# Nanobody design against an ankyrin repeat domain-containing protein

The target is an ankyrin repeat domain-containing protein from Actinomycetes.

Target sequence: MTNTDIDRETLRELADEGNEVALERLADMADAAGDLGELSELLDEGCMHAGFLLTRRAVANGDLRELQQISDAGYDEAGSELNRLLEAPAGGHEGPGSDRLP

Starting nanobody, numbered sequentially along the chain: QVQLVETGGGLVQTGGSLRLSCKASGRTFSDYNMGWFRQAPGKERDFVAKISRSGRLTTYADSVKGRFTISRDNASNMVYLLMNNLKPEDTAVYYCAASETRYLLLVGPSYFDYWGQGTQVTVSS

Predicted structure:
Amino acid sequence: MTNTDIDRETLRELADEGNEVALERLADMADAAGDLGELSELLDEGCMHAGFLLTRRAVANGDLRELQQISDAGYDEAGSELNRLLEAPAGGHEGPGSDRLP
Amino acid sequence: QVQLVETGGGLVQTGGSLRLSCKASGRTFSDYNMGWFRQAPGKERDFVAKISRSGRLTTYADSVKGRFTISRDNASNMVYLLMNNLKPEDTAVYYCAASETRYLLLVGPSYFDYWGQGTQVTVSS
Repeated sequence: MTNTDIDRETLRELADEGNEVALERLADMADAAGDLGELSELLDEGCMHAGFLLTRRAVANGDLRELQQISDAGYDEAGSELNRLLEAPAGGHEGPGSDRLP
Repeated sequence: QVQLVETGGGLVQTGGSLRLSCKASGRTFSDYNMGWFRQAPGKERDFVAKISRSGRLTTYADSVKGRFTISRDNASNMVYLLMNNLKPEDTAVYYCAASETRYLLLVGPSYFDYWGQGTQVTVSS
């Protein structure tokens, strides 16, 4: 049996009782399904792993507003990622290449 | 887009109860977090309550916590606000609102994309 065979309703019951590992497994299932709504609810429930998954997707999509919202919802790493992207040199290449200026 | 229509407002005495309803029409009601706001004369529109798209999570303004209950029925595209132990300071126009923003704790009016017309609630002393 793989983790994908675990009953989702059982995981939801365990998560409702405060089991953090159950929340993380629900987040992995939501991520595999592309269910951003479920991921965001899991973050709102306190699942930091859901915050990580949402942030990874927002960075990949260049979605700066989403990064701000994830940070405001309680996942501070999204705010760090947003600031890093806003501070990047024009073009977003490797780090600031001061030795590359003409 | 979604259209929202509130009903159930009216005049009620202090200590009384009232239930507001909001009928949503349009695309994919179950994709929106839903909220209630209120605006008293001369005041800003204030957050009252918000419910997640699944209905599992709710949050309330401190001034109404313990007295008001938000709920939703995704099968009928309805959002409700049950208001118990009403006080004169609850007098306001109440607005139903829908948010494309997925996060429950984001409760400022700027996070809400669609608004109803409002329904008047008046709590008499």

All structures and outcomes here are computed: a score for the predicted interface, not an experiment, settles each comparison.

## CDR2 and CDR3 contacts

Problem: Binder S52, in CDR2, packs against target E41 and hydrogen-bonds to it. How does S52Y compare with the starting design?

Solution: The variant is far inferior by the score and is dropped. It yields no reliable bound arrangement, so its contacts are unknown. A tyrosine ring may be too large for the space serine occupies.

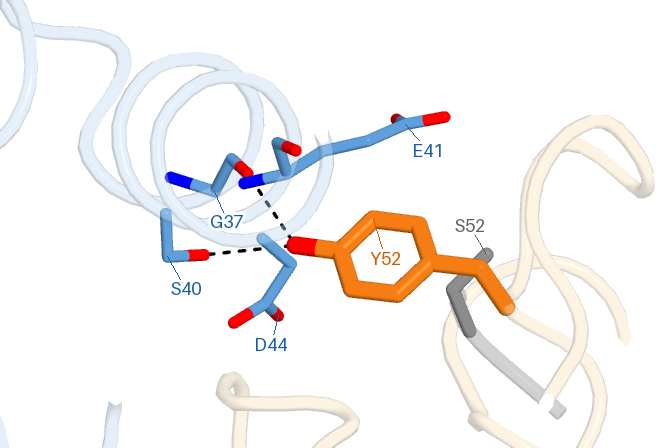
S52Y near target G37, S40, E41 and D44, with the old side chain gray, the new one orange and target residues blue. These views use one predicted model apiece and draw its polar contacts as dashes; the discussion ignores those that don't recur across predictions.

Problem: Binder L105, in CDR3, only grazes target D44 and A73. What does L105R do?

Solution: The modelled interaction gets stronger, and this variant becomes the working design. R105 packs on target A73 and hydrogen-bonds to its backbone, although binder S52 loses its bond to target E41. Arginine's reach and hydrogen-bond donors probably put an underused position to work.

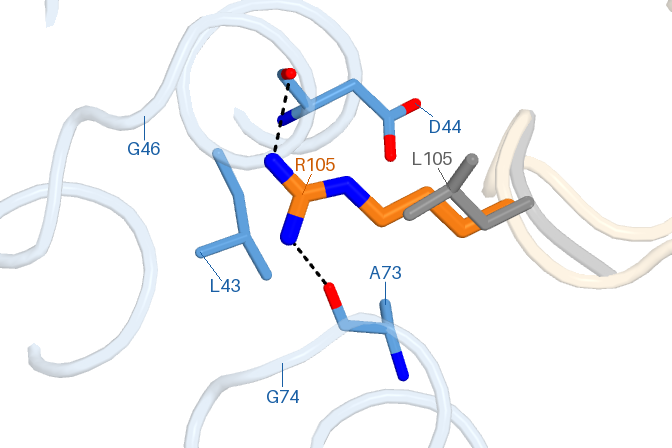
L105R among target L43, D44, G46, A73 and G74.

Problem: Binder R56, in CDR2, forms salt bridges with target E38, E41 and E45, but lies near the positive target R12. What follows from R56N?

Solution: The score is essentially level, and the working design keeps R56. N56 makes only glancing contact with target E41. Relief from charge repulsion may offset the lost salt bridges.

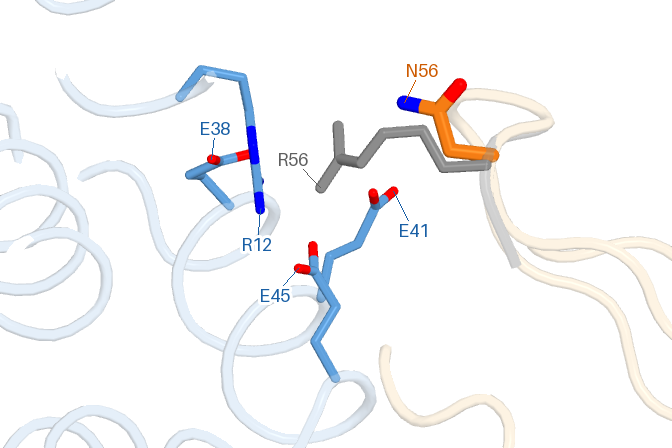
R56N with target R12, E38, E41 and E45.

Problem: Binder L57, in CDR2, rests on target E41, D44 and E45, while binder R105 holds target A73. How do L57R and R105N fare together?

Solution: The modelled interaction becomes much weaker, so neither is kept. N105 preserves the contacts with target A73, but R57 packs only on E45, and binder Y111 loses a hydrogen bond to target D72. Reduced packing at 57 is a plausible cause, though the pair leaves this unproven.

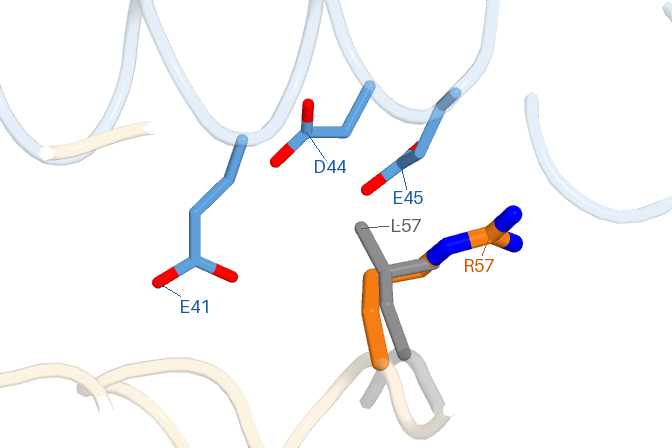
L57R beside target E41, D44 and E45.

Problem: Binder R53, in CDR2, forms a salt bridge with target D35 and packs on G37. Binder L106, in CDR3, lies against target Q69 and D72. What comes of R53N with L106N?

Solution: By the score, the pair is inferior and is discarded. N53 scarcely reaches target E41. N106 hydrogen-bonds to the backbone of target Q69 and A73 and still packs on D72, while binder L57 slips off target D44. The new bonds apparently fail to repay the lost contacts.

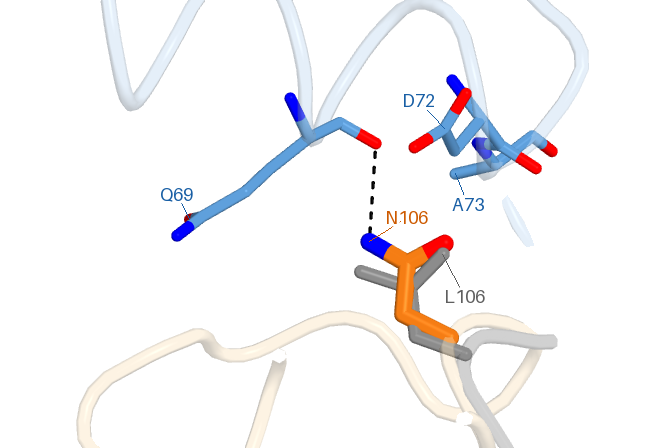
L106N with target Q69, D72 and A73.

Problem: Binder R102, in CDR3, packs on target L36 and S40, bonds to S40 through its own backbone, and forms a salt bridge with E66. What happens when R102N accompanies R53T, at the position contacting target D35 and G37?

Solution: The modelled interaction weakens, and the working design stands. Binder T53 and S52 both gain hydrogen bonds to target E41, but N102 merely brushes G37, S40 and D44. Asparagine probably lacks the length and charge needed to engage target E66.

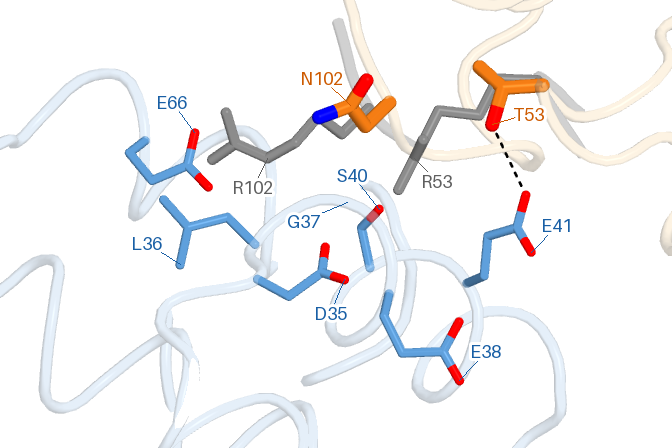
R102N and R53T with target D35, L36, G37, E38, S40, E41 and E66.

Problem: Binder T101, in CDR3, packs on target Q69, and binder R53 still contacts target D35 and G37. How does R53Q with T101V compare?

Solution: This variant is superior by the score and becomes the working design. The backbone of Q53 hydrogen-bonds to target E41, and V101 still packs on Q69. Binder S52 regains its bond to E41, while Y111 loses its bond to target D72. A better fit around E41 or a nonpolar surface against Q69 could explain the gain; neither replacement is tested alone.

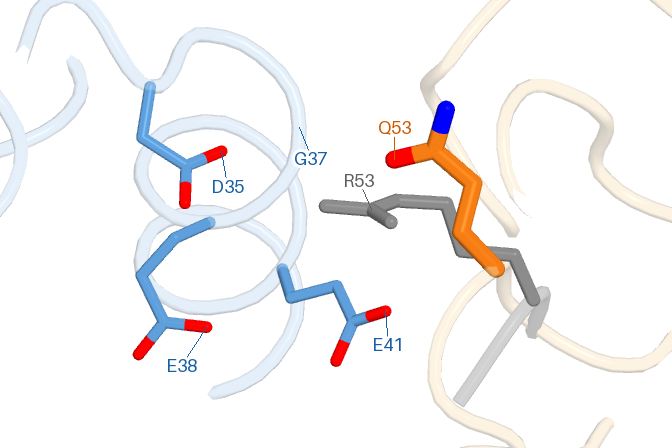
R53Q near target D35, G37, E38 and E41.

## Around target E41 and Q69

Problem: Binder L57 covers target E41, D44 and E45, whereas binder Y111, in CDR3, now hardly meets target D72. What is the effect of L57A with Y111V?

Solution: A large weakening of the modelled interaction rules the pair out. A57 only skims target E41, and V111 has no lasting target contact. Alanine is probably too short to cover the nonpolar stems of these acidic side chains, though Y111V may also contribute.

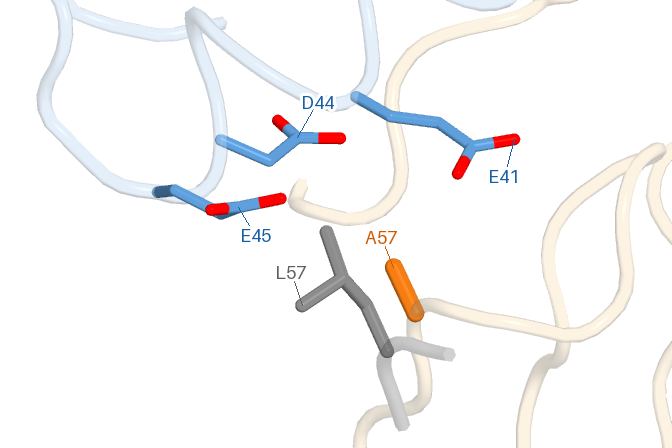
L57A with target E41, D44 and E45.

Problem: Binder L57 packs on target E41, D44 and E45, and binder L106 on target Q69 and D72. How do L57Q and L106Y fare?

Solution: The variant is far inferior by the score and is set aside. The prediction finds no dependable placement for it. Added polarity at 57 or bulk at 106 could be responsible, but there are no contacts to judge by.

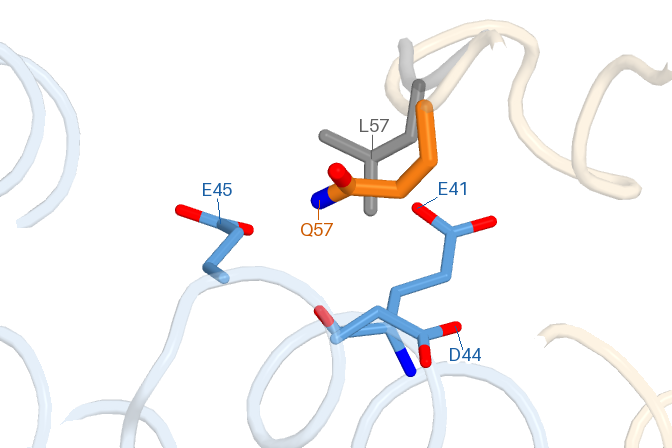
L57Q near target E41, D44 and E45, with the variant laid onto the earlier design's pose.

Problem: Binder S52 hydrogen-bonds to target E41, and binder V101 packs on target Q69. What do S52R and V101N do together?

Solution: The modelled interaction gets much weaker, and both are dropped. Yet R52 hydrogen-bonds to target S40 and the G37 backbone, packs on E41 and forms a salt bridge with D44, while N101 hydrogen-bonds to Q69. These contacts do not explain the decline. As with tyrosine, size at 52 may be a problem.

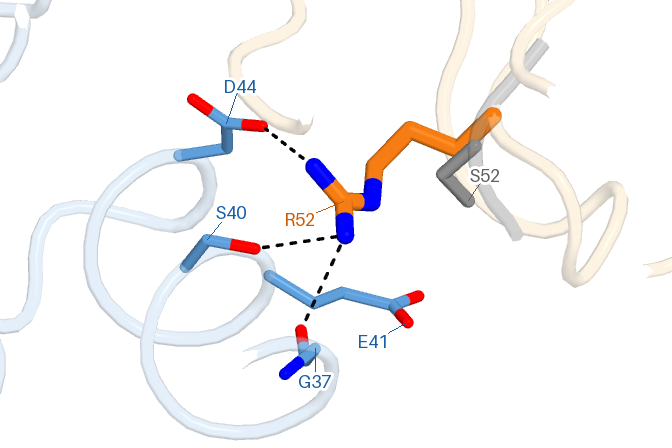
S52R among target G37, S40, E41 and D44.

Problem: Binder Q53 bonds to target E41 through its backbone, and binder R56 pairs with target E38, E41 and E45. What results from Q53R with R56N?

Solution: The score marks the variant inferior, so Q53 and R56 stay. R53 recovers its contacts with target D35 and G37, and binder R102 gains packing on target S40. However, N56 hardly reaches target E41, and binder S52 loses its bond there. Since R56N alone was neutral earlier, suspicion falls on Q53R or on the combined loss of contacts to E41.

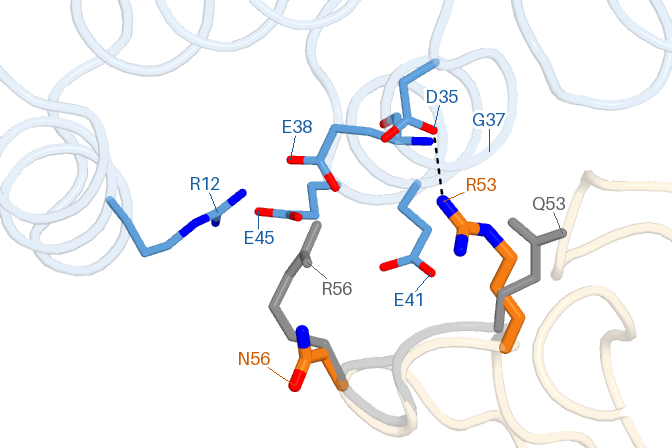
R56N and Q53R with target R12, D35, G37, E38, E41 and E45.

Problem: Binder V101 lies against target Q69, and binder R105 packs on target A73 and bonds to its backbone. How does V101S with R105L compare?

Solution: The modelled interaction is weaker, and the working design is unchanged. S101 hydrogen-bonds to target Q69 and binder Y111 to target D72, but L105 only brushes D44. Losing the hold on A73 likely matters, since L105R helped on its own.

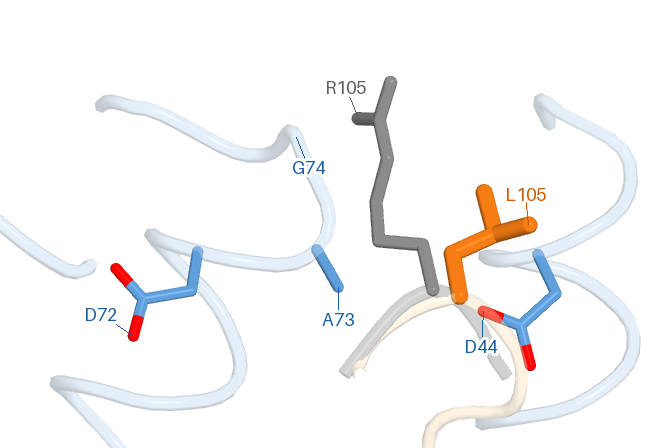
R105L near target D44, D72, A73 and G74.

## CDR1 and the core of CDR3

Problem: Binder N33, in CDR1, has no persistent target contact. Binder L104, in CDR3, packs on target D44 and bonds to it through its own backbone. What follows from N33S with L104I?

Solution: The modelled interaction strengthens, making this the working design. S33 stays clear of the target, and I104 keeps leucine's contacts. Binder R102 gains packing on target S40 and a hydrogen bond to the L36 backbone. Either replacement might subtly reposition CDR3, so neither can take sole credit.

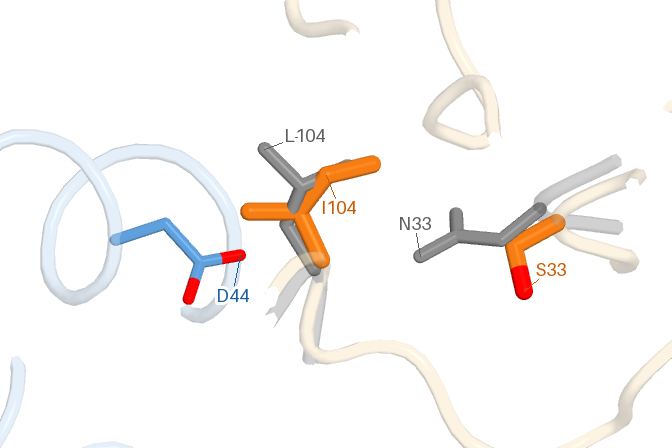
L104I and N33S, shown with target D44.

Problem: Binder R102 now packs on and hydrogen-bonds to target L36 and S40, and forms a salt bridge with E66. Binder L106 rests on target Q69 and D72. What do R102M and L106F do?

Solution: The pair is inferior by the score and is not kept. M102 packs only on target G37, and binder Y103 loses touch with target L43. F106 extends its packing to target A73, and binder Q53 and R105 gain contacts. These gains probably cannot replace arginine's polar network, which methionine is unable to form.

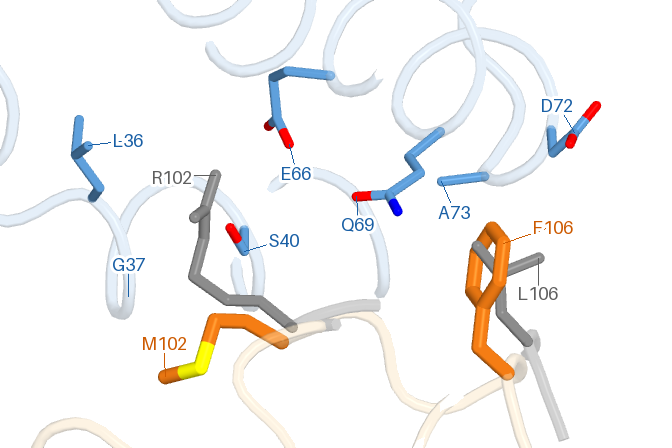
R102M and L106F with target L36, G37, S40, E66, Q69, D72 and A73.

Problem: Binder S54, in CDR2, hydrogen-bonds to target E41 through both side chain and backbone, while binder R102 links target L36, S40 and E66. What comes of S54A with R102G?

Solution: The modelled interaction weakens sharply, and both are rejected. A54 keeps only the backbone bond, and G102 barely meets target S40 and D44. Binder L57 comes off target E41, though binder Q53, R56 and Y103 pick up contacts. Removing polar side chains from both loops probably costs too much, and glycine may also loosen CDR3.

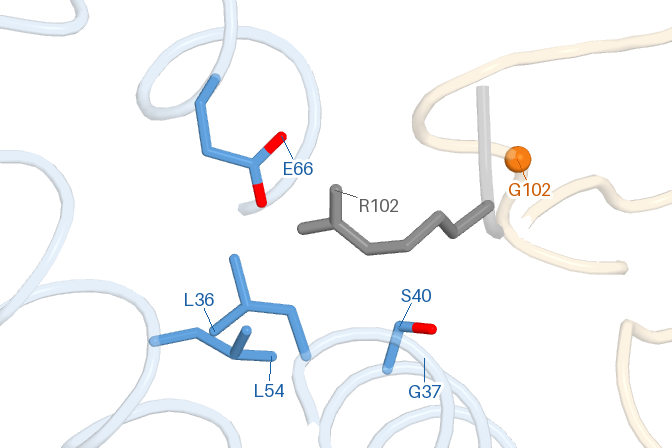
R102G near target L36, G37, S40, L54 and E66.

Problem: Binder V101 packs on target Q69, and binder R105 holds target A73. How does restoring their starting residues, with V101T and R105L, turn out?

Solution: The result is far inferior by the score, so V101 and R105 remain. T101 packs on and hydrogen-bonds to target Q69. L105 leaves A73 and makes a backbone-to-backbone bond with target L101, near the chain's end. Binder Q53 and Y111 gain hydrogen bonds, but R102 loses one to target S40. The lost A73 contact is again a likely contributor.

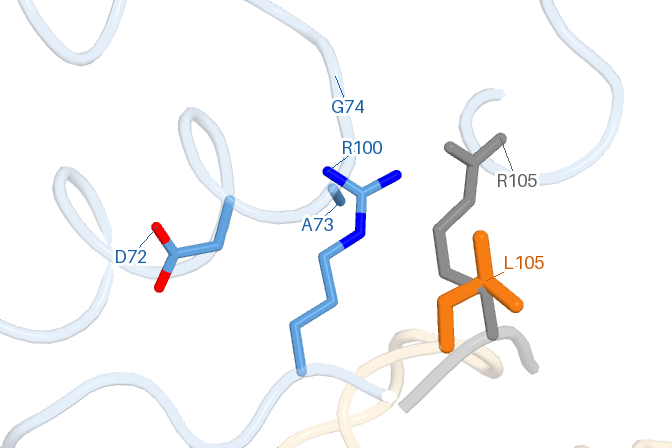
R105L with target D72, A73, G74 and R100.

Problem: Binder V101 offers a small nonpolar surface to target Q69. What does V101H do alone?

Solution: The modelled interaction becomes much weaker, and valine is retained. H101 packs on and hydrogen-bonds to target Q69, and binder Q53 and R56 gain contacts, but neighbouring R102 loses its packing and hydrogen bond with target S40. The larger ring may disturb the loop more than its new bond is worth.

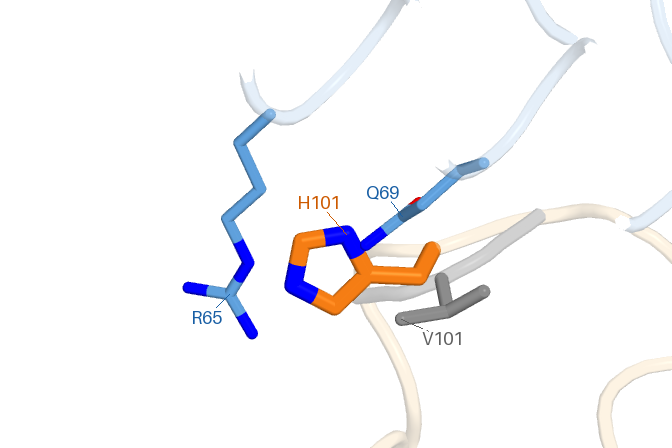
V101H beside target R65 and Q69.

Problem: Binder I104 packs on the acidic target D44 and bonds to it through its own backbone. How does I104R fare?

Solution: By the score it is inferior, and isoleucine stays. R104 keeps both contacts and adds a hydrogen bond to the backbone of target D44, but forms no salt bridge. The contacts offer no clear explanation; a compact nonpolar side chain may simply fit better.

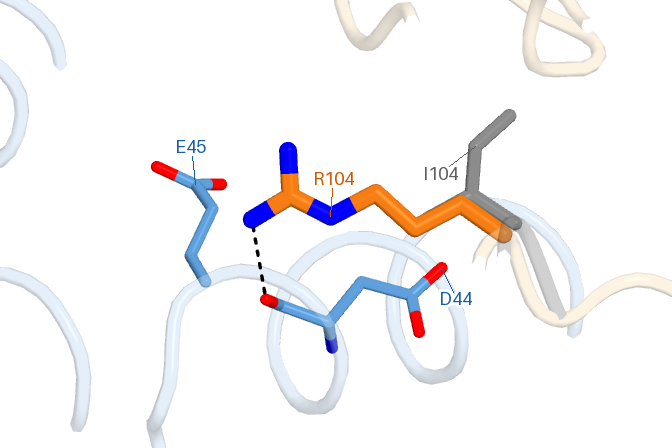
I104R next to target D44 and E45.

Problem: With binder I104 still packed against and bonded to target D44, what is the effect of I104H?

Solution: The modelled interaction gets far weaker, and the variant is dropped. H104 keeps the D44 contacts, but binder L57 loses its packing there. Binder R102 trades its hydrogen bonds to target L36 and S40 for a bond from its own backbone to S40. Binder Q53 gains a bond to target E41, while R56 approaches the like-charged target R8. The ring seems to unsettle both loops.

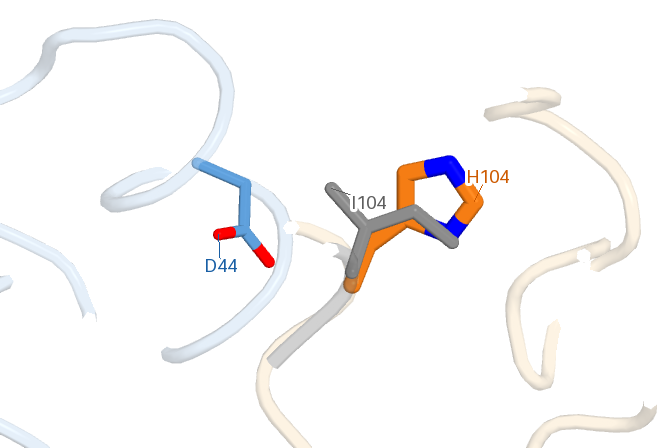
I104H against target D44.

## What the target wants from a binder

The best design carries N33S, R53Q, T101V, L104I and L105R. It is far superior to the start by the score, and its interface is confidently predicted.

Final nanobody: QVQLVETGGGLVQTGGSLRLSCKASGRTFSDYSMGWFRQAPGKERDFVAKISQSGRLTTYADSVKGRFTISRDNASNMVYLLMNNLKPEDTAVYYCAASEVRYIRLVGPSYFDYWGQGTQVTVSS

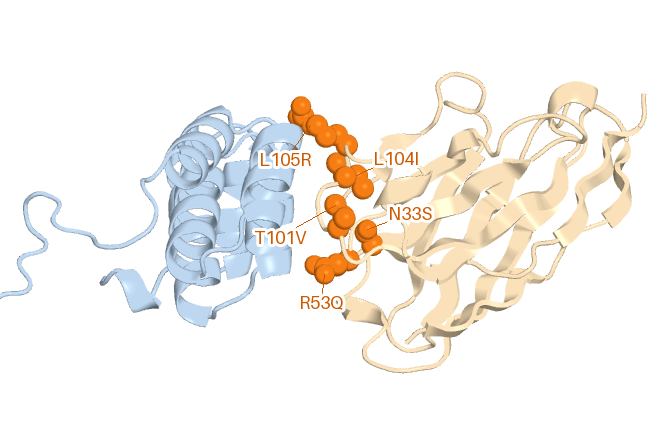
The whole final complex, with the target pale blue, the binder pale orange and side chains that differ from the start as orange spheres.

On the acidic target helix bearing E41, D44 and E45, the predictions favor small hydrogen-bonding residues at binder 52 and 54, leucine at 57 and a compact nonpolar residue at 104. Glutamine at 53 and serine at 33 are supported only in combination with other replacements. Arginine at 56 appears dispensable despite its salt bridges.

In the rest of CDR3, the predictions favor arginine at 102, linking target L36, S40 and E66, and arginine at 105, reaching the backbone of target A73. Binder V101 and L106 supply nonpolar packing on target Q69, with L106 also covering D72. Binder Y103 lies against target S40, L43, L54, E66, Q69, I70 and A73 and hydrogen-bonds to E66; it looks central, although no variant replaces it.

The predictions argue against bulk at binder 52, polar residues at 101, and arginine or histidine at 104. Every variant replacing L57, R102 or L106 also fares worse, though each carries a second replacement. Added positive charge or an extra hydrogen bond is no guarantee of stronger predicted binding on this acidic surface, especially when it displaces existing contacts.